The target is a DUF1883 domain-containing protein from an unclassified Nitrospira.

Target sequence: MYTNQAVSVDMRIVGKLVLVDLHGSGDALQLAFNDLANRFELLIEAGALKWSKARADHFVLMPQSDWTSLEVISETKRQLRL

Starting nanobody, numbered sequentially along the chain: QVKLQESGGGLVQPGGSLRLSCASSVPISSFDYMGWYRQAPGKQRELVAGIFGSGRTSYADSVKGRFTISRDDAKNTVFLQMNSLTTEDTAVYYCNARAVEDSKFYRYWGQGTQVTVSS

Predicted structure:
């Protein structure tokens, strides 16, 4: 789980998808959301994701065909230093 | 002041091989990702191969099984081994590196090296 004092991030697998939930409030939540949106866009460009979709305070991620959902979670946690 | 310098491009016959190098002016362990992209005339720049700090690689479908990305942290260099080349691989190849510090996202590009596959 990604945590600082104001925001936590939870990641889980549903089928082939990775769901990323953010928990927090105010400006801290918005900053964390924007940071993750940028990271997921970079993962698309780097060939780890096919796409990402933002839905309120969560993301839905589709891994690239040769990437598993566990690998996407692992790389995301590494970038967040979890 | 991060500088990336590509080398190893050139003219090669179909079926031939080339090895591209990308030397970094800073330790490559400082990057979250390094990759090779290419651009042929009249086309958009496209991913060829990438390598993450974890060692996980990614490849465009068109090069899988023929190209291999690797890194040598001691030499501050990333390599692209290109085998079984075809004319469709003709392009300028660019090295790319990415870092994230304090929520700022940095991209660095080399100047490119020409690869020409022609009989």
């Amino acid at each position: 789980m990604y945590t600082n004092q104001a925001v936590s991030v939870d990641m889980r697998i549903v089928g082939k998808l990775v769901l990323v939930d953010l928990h927090g409030s105010g400006d801290a939540l918005q900053l964390a959301f924007n940071d993750l949106a940028n990271r997921f866009e970079l993962l698309i460009e780097a060939g780890a994701l096919k796409w990402s979709k933002a839905r309120a305070d969560h993301f839905v991620l589709m891994p690239q065909s040769d990437w598993t959902s566990l690998e996407v979670i692992s790389e995301t946690k590494r970038q967040l230093r979890l | 002041q991060v500088k990336l310098q590509e080398s190893g491009g050139g003219l090669v016959q179909p079926g031939g091989s080339l090895r591209l190098s990308c030397a970094s002016s800073v330790p490559i362990s400082s990057f979250d990702y390094m990759g090779w992209y290419r651009q042929a005339p009249g086309k958009q720049r496209e991913l060829v191969a990438g390598i993450f700090g974890s060692g996980r690689t990614s490849y465009a479908d068109s090069v899988k099984g023929r190209f291999t990305i690797s890194r040598d942290d001691a030499k501050n260099t990333v390599f692209l081994q290109m085998n079984s080349l075809t004319t469709e691989d003709t392009a300028v190849y660019y090295c790319n590196a990415r870092a994230v510090e304090d929520s700022k996202f940095y991209r660095y590009w080399g100047q490119g090296t020409q690869v020409t596959v022609s009989s």

Every structure, and every gain, loss or lack of change described here, is computed rather than measured.

What happens when the nanobody's glycine 53 is changed to arginine and serine 103 to glycine?

Prediction: This candidate is a poorer predicted binder than the starting design, which remains the lead. In CDR2, Gly53 only grazes the target's Arg78, whereas Arg53 brings a positive charge near the target's Arg81. In CDR3, Gly103 turns a faint contact with the target's Asp35 into a backbone hydrogen bond. The binder's Asp32 also loses its backbone hydrogen bond to the target's Arg78, and some CDR2 packing disappears, which may outweigh the new bond.

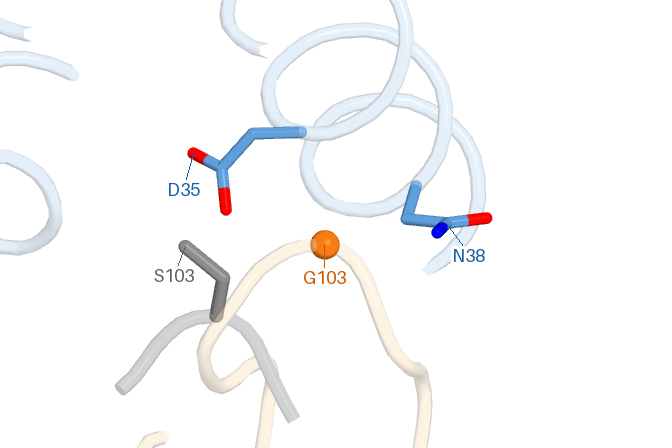
Serine 103 to glycine near the target's Asp35 and Asn38, with the old side chain gray, the new one orange and target residues blue. In every panel, a dashed line is a polar contact in that particular model; a bond that most other predictions lack is treated as absent in the text.

How does the binder fare with glycine 53 to alanine and arginine 107 to tyrosine?

Prediction: Predicted affinity falls sharply, and no reliable bound arrangement emerges. Arg107 in CDR3 forms a salt bridge with the target's Glu45, which uncharged tyrosine cannot reproduce. That is a plausible cost, though the added methyl group at position 53 may contribute.

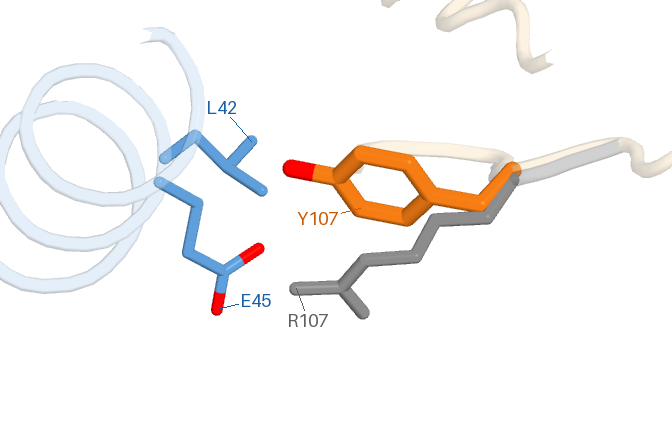
Arginine 107 to tyrosine, laid onto the earlier design's pose beside the target's Leu42 and Glu45.

What about aspartate 32 to threonine, glycine 53 to lysine and arginine 98 to isoleucine?

Prediction: The combination is predicted to diminish binding greatly, leaving the complex uncertain. In the current lead, Arg98 of CDR3 rests on the target's Leu42, hydrogen-bonds to its backbone and pairs with Glu45. Short, branched isoleucine may lack the reach for this site. The other mutations remove an acid and add a base near the target's Arg78, so the blame cannot be assigned.

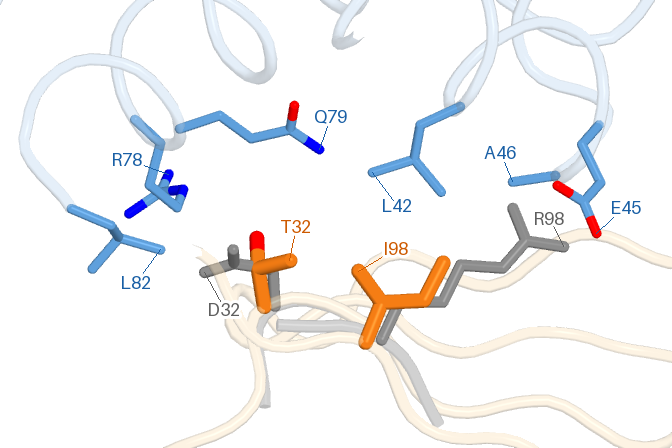
Arginine 98 to isoleucine and aspartate 32 to threonine, with target residues including Leu42, Glu45 and Arg78.

What follows from aspartate 32 to serine and tyrosine 33 to arginine, both in CDR1?

Prediction: The candidate is a much poorer predicted binder, with no dependable placement on the target. Tyr33 lies against the target's Ala46, a small nonpolar surface that may suit arginine badly. Together, the mutations also make the loop more positive near the target's Arg78.

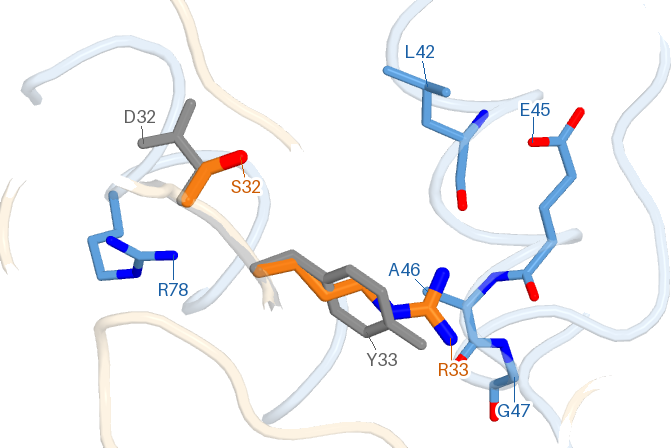
Aspartate 32 to serine and tyrosine 33 to arginine, laid onto the earlier pose near the target's Leu42, Ala46 and Arg78.

What is the effect of tyrosine 33 to asparagine, serine 54 to glycine and serine 58 to glycine?

Prediction: Predicted affinity drops steeply, and the binding geometry is unresolved. The current lead's CDR2 uses Ser54 to hydrogen-bond with the target's Glu75, and Ser58 to bond with the backbone of Ala46. Glycines lack those hydroxyls and may loosen the loop, while Asn33 gives up the ring that covers the target's Ala46.

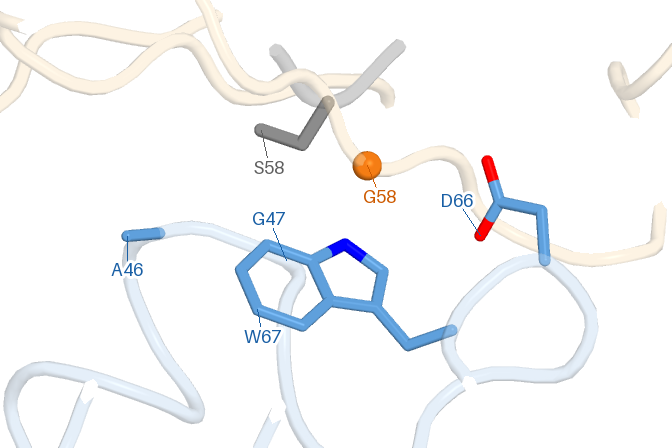
Serine 58 to glycine, with the target's Ala46, Gly47, Asp66 and Trp67.

How do tyrosine 33 to phenylalanine and arginine 107 to asparagine perform?

Prediction: They are predicted to diminish binding. Phe33 sits against the target's Leu42 instead of Ala46, which the binder's framework Leu47 now touches. Asn107 makes no lasting contact, and the binder's Arg98 loses its hydrogen bond to the target's Leu42. The missing salt bridge from position 107 to the target's Glu45 seems the likeliest cost.

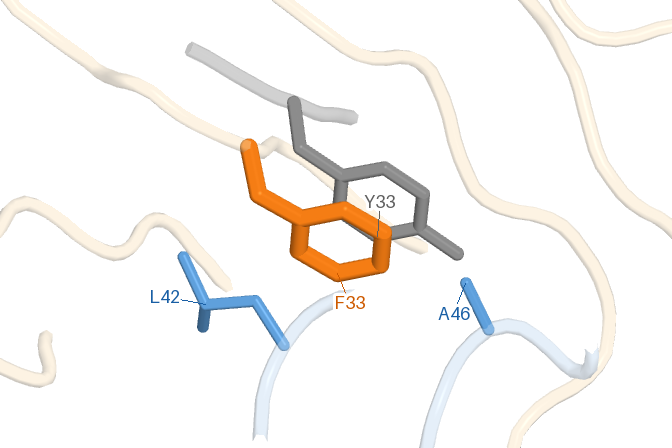
Tyrosine 33 to phenylalanine beside the target's Leu42 and Ala46.

What comes of pairing serine 103 to glycine with arginine 107 to lysine?

Prediction: Predicted affinity rises, and this candidate becomes the current lead. Lysine keeps the salt bridge to the target's Glu45, while Gly103 has no persistent contact. The binder's Tyr33 and Leu47 gain packing on the target's Leu42 and Ala46, respectively, but Arg56, Arg98 and Val100 of the binder each give up some contact. This mixed exchange does not clearly explain the gain.

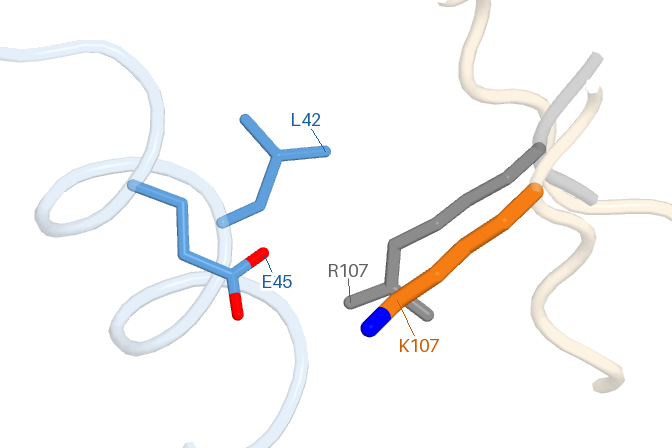
Arginine 107 to lysine beside the target's Leu42 and Glu45.

How does the new lead respond to tyrosine 33 to valine and phenylalanine 52 to lysine?

Prediction: It becomes a far poorer predicted binder, without a trustworthy docking position. Phe52 in CDR2 nestles against the target's Leu43, Ala46, Trp67 and Glu75. Lysine would put a charge into this largely hydrophobic patch, probably at a price, while valine shrinks the side chain covering the target's Leu42 and Ala46.

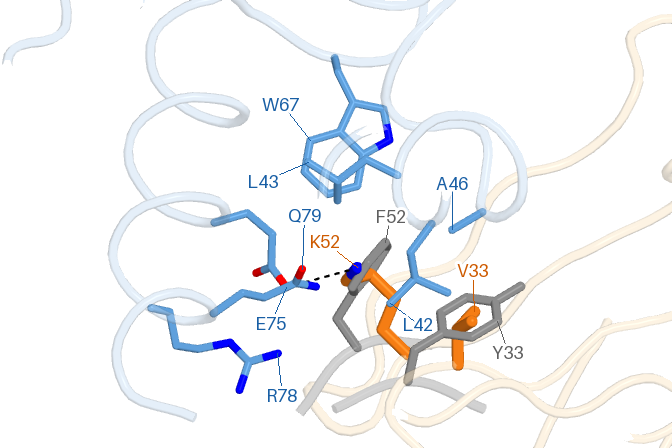
Phenylalanine 52 to lysine and tyrosine 33 to valine, with target residues including Leu43, Ala46, Trp67 and Glu75.

What do serine 30 to arginine and aspartate 32 to glutamate do in CDR1?

Prediction: The pair is predicted to boost binding, and both mutations are carried forward. Position 30 has no stable target contact before or after. Glu32 keeps the backbone hydrogen bond to the target's Arg78, adds salt bridges with Arg39 and Arg78, and leans on Gln79. Its extra methylene probably lets the acid reach those arginines, enough to offset approaching the target's negative Glu75, although an indirect role for Arg30 remains possible.

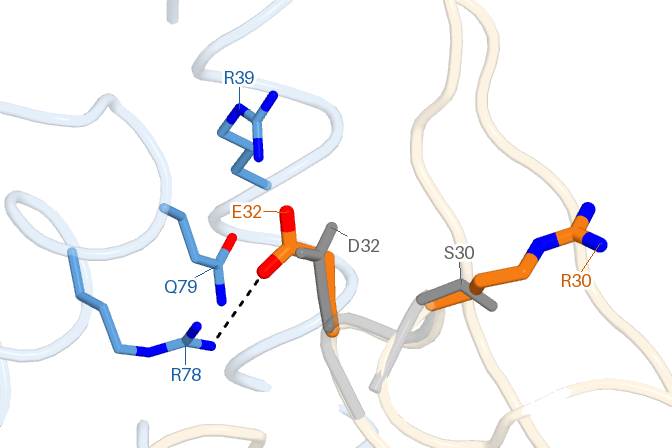
Aspartate 32 to glutamate and serine 30 to arginine, with the target's Arg39, Arg78 and Gln79.

What happens with tyrosine 33 to threonine and glycine 53 to arginine?

Prediction: Predicted affinity is about the same, so the current lead stays. Thr33 still touches the target's Leu42 and Ala46, suggesting that a ring is not essential. Arg53 approaches the like-charged Arg78 of the target, and the binder's Glu32 loses its salt bridge to Arg39 and its backbone bond to Arg78. New CDR2 packing on the target's Ala48 and Arg78 may compensate.

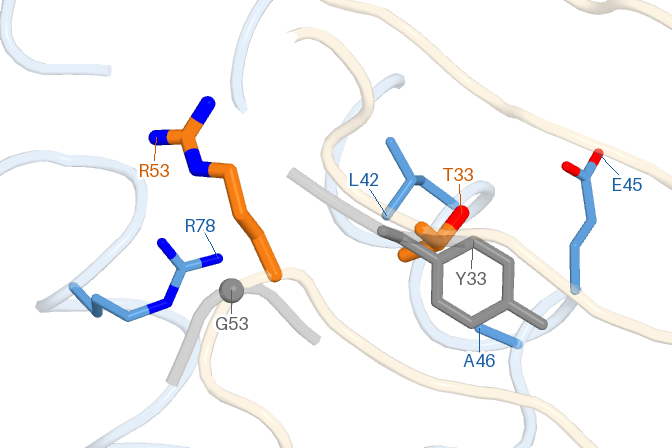
Tyrosine 33 to threonine and glycine 53 to arginine, near the target's Leu42, Glu45, Ala46 and Arg78.

How does a candidate with glutamate 32 to glutamine and serine 54 to isoleucine compare?

Prediction: It is a markedly poorer predicted binder. Gln32 retains the backbone bond to the target's Arg78 and touches Leu82, but its neutral amide forms no salt bridges. Ile54 forfeits the hydrogen bond to the target's Glu75. Extra packing elsewhere apparently cannot replace these polar interactions.

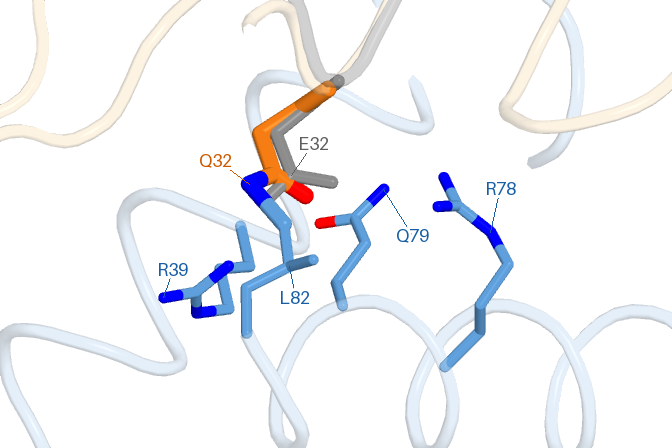
Glutamate 32 to glutamine, with the target's Arg39, Arg78, Gln79 and Leu82.

What about glutamate 32 to aspartate with phenylalanine 105 to isoleucine?

Prediction: Predicted affinity falls a long way. Asp32 has the same charge but keeps only the backbone bond to the target's Arg78, suggesting that length matters too. In CDR3, Phe105 spreads over the target's Asp35, Asn38 and Arg39, whereas Ile105 meets only Leu42. Both losses may count.

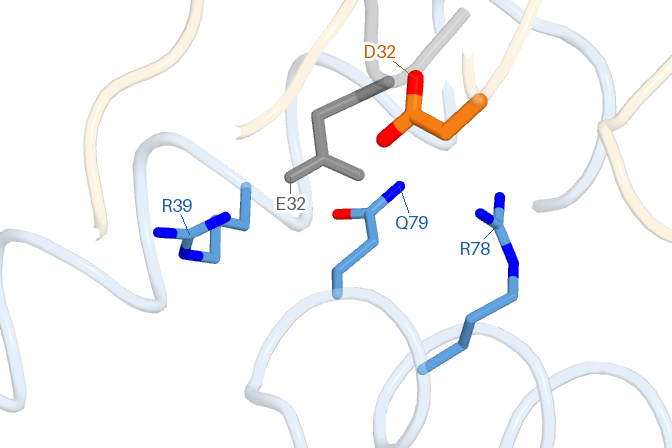
Glutamate 32 to aspartate, with the target's Arg39, Arg78 and Gln79.

Where do glycine 53 to valine and phenylalanine 105 to histidine leave the design?

Prediction: Predicted binding is essentially unchanged, and neither mutation is kept. Val53 settles against the target's Arg78. His105 offers a flat, polar ring that lies along the target's Asn38, Glu41 and Leu42 and hydrogen-bonds to Glu41. The binder's Glu32 and Ser58 lose hydrogen bonds, perhaps cancelling these gains.

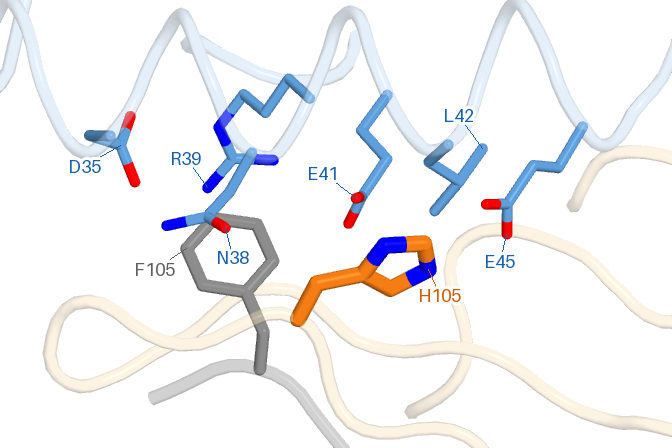
Phenylalanine 105 to histidine, with target residues including Asn38, Arg39, Glu41 and Leu42.

What results from arginine 56 to tyrosine and lysine 107 to arginine?

Prediction: The mutations are predicted to diminish binding. Arg56 in CDR2 lies on the target's Trp67, pairs with Glu71 and hydrogen-bonds to the backbone of Asp66. Tyr56 packs more broadly and bonds to the target's Ser74, but sacrifices both original polar links. This acidic patch seems to prefer a cation, though Arg107 may share the cost despite keeping the salt bridge to the target's Glu45.

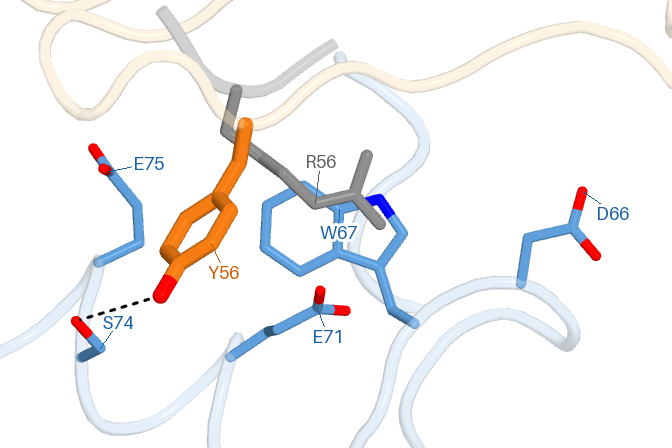
Arginine 56 to tyrosine, with the target's Asp66, Trp67, Glu71, Ser74 and Glu75.

How do tyrosine 33 to phenylalanine, arginine 98 to methionine and alanine 99 to threonine fare?

Prediction: This candidate is a better predicted binder and takes over as the current lead. Met98 gives up a salt bridge to the target's Glu45, but its flexible, nonpolar chain covers Leu42, Glu45 and Ala46. Phe33 keeps the target's Ala46 while releasing Leu42, which Thr99 just brushes. The binder's Val100 gains packing on the target's Asn38 and a backbone hydrogen bond to Arg39. A closer fit along this helix may outweigh the polar contacts lost by the binder's Ser54, Ser58 and Lys64, but no single mutation can claim the credit.

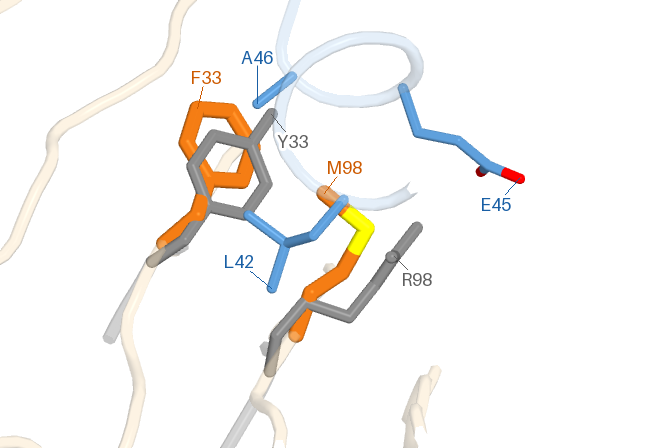
Arginine 98 to methionine and tyrosine 33 to phenylalanine, with the target's Leu42, Glu45 and Ala46.

What is the effect of glutamate 32 to arginine, valine 100 to tyrosine and glycine 103 to asparagine?

Prediction: Predicted affinity plunges, and no convincing complex forms. Arg32 reverses the charge facing the target's Arg39 and Arg78, probably replacing attraction with repulsion. Larger side chains may also crowd CDR3, where Val100 fits against the target's Asn38 and Arg39, and the backbone of Gly103 now bonds to Asn38.

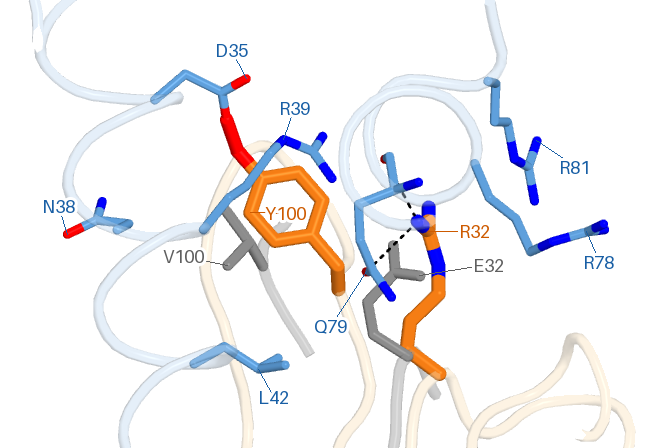
Glutamate 32 to arginine and valine 100 to tyrosine, with target residues including Asn38, Arg39 and Arg78.

What follows from phenylalanine 52 to leucine, threonine 99 to leucine and valine 100 to aspartate?

Prediction: The result is a much poorer predicted binder whose position on the target is unclear. Leucine may not match the broad contact of Phe52 with the target's Ala46, Trp67 and Glu75. Leu99 adds bulk near the target's Leu42, and Asp100 replaces a nonpolar contact with a charge that the nearby Arg39 need not reward.

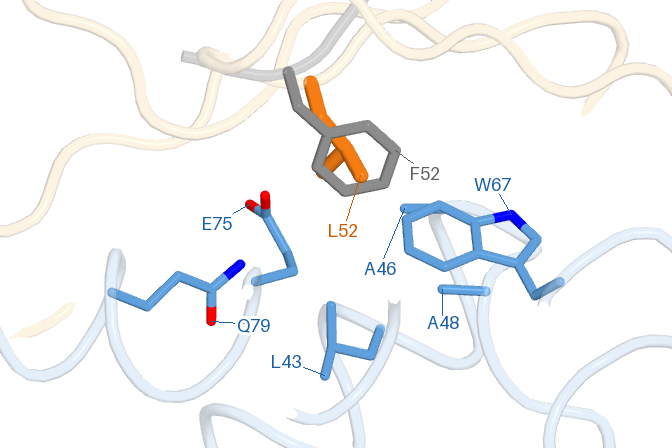
Phenylalanine 52 to leucine, with target residues including Ala46, Trp67 and Glu75.

What happens with arginine 56 to histidine, threonine 99 to proline and phenylalanine 105 to serine?

Prediction: They are predicted to diminish binding severely, with no credible binding mode. Shorter, mostly neutral histidine is unlikely to preserve the salt bridge to the target's Glu71. Proline may distort CDR3, and serine removes the ring lying across the target's Asn38, Glu41, Leu42 and Glu45.

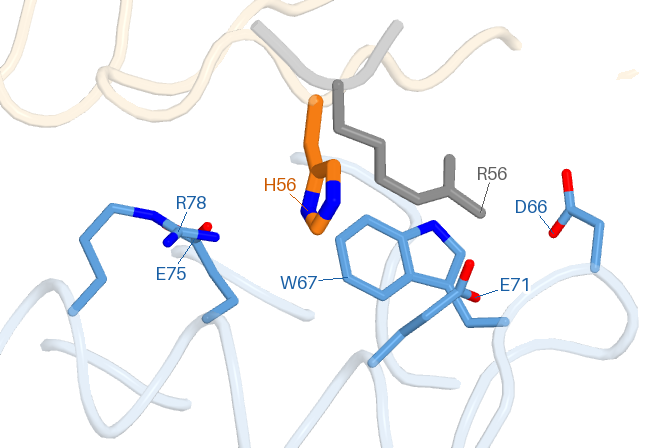
Arginine 56 to histidine, with the target's Asp66, Trp67, Glu71, Glu75 and Arg78.

The best design overall is the current lead, a far better predicted binder than the start, with a confidently modelled interface. It carries serine 30 to arginine, aspartate 32 to glutamate, tyrosine 33 to phenylalanine, arginine 98 to methionine, alanine 99 to threonine, serine 103 to glycine and arginine 107 to lysine.

Final sequence: QVKLQESGGGLVQPGGSLRLSCASSVPISRFEFMGWYRQAPGKQRELVAGIFGSGRTSYADSVKGRFTISRDDAKNTVFLQMNSLTTEDTAVYYCNAMTVEDGKFYKYWGQGTQVTVSS

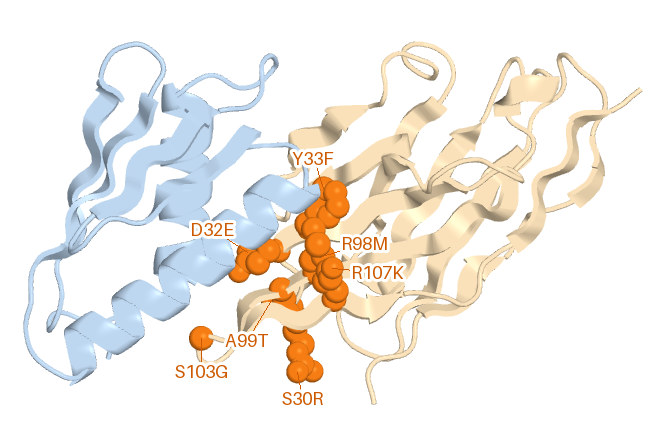
The whole final complex, with the target pale blue, the binder pale orange and side chains that differ from the start as orange spheres.

For this target, the predictions favor close packing along the helix from Asn38 to Ala46, flanked by matched charges. On the binder, that means Phe33 and Met98 over the target's Ala46 region, compact Val100 and Gly103 by its Asn38, and a flat ring at position 105. The binder's Phe52 covers the patch around the target's Trp67, and framework Tyr37, never varied, bonds to the backbone of the target's Glu45.

The favored charges are glutamate at binder position 32 for the target's Arg39 and Arg78, arginine at 56 for Glu71, and lysine at 107 for Glu45. The predictions argue against shortening, neutralizing or reversing the acid at 32, removing the positive charge at 56 or 107, and giving up the ring at 52 or 105. Enlarging Gly53 brings no predicted benefit in any candidate. Because the mutations come in groups, these preferences are inferences about individual positions.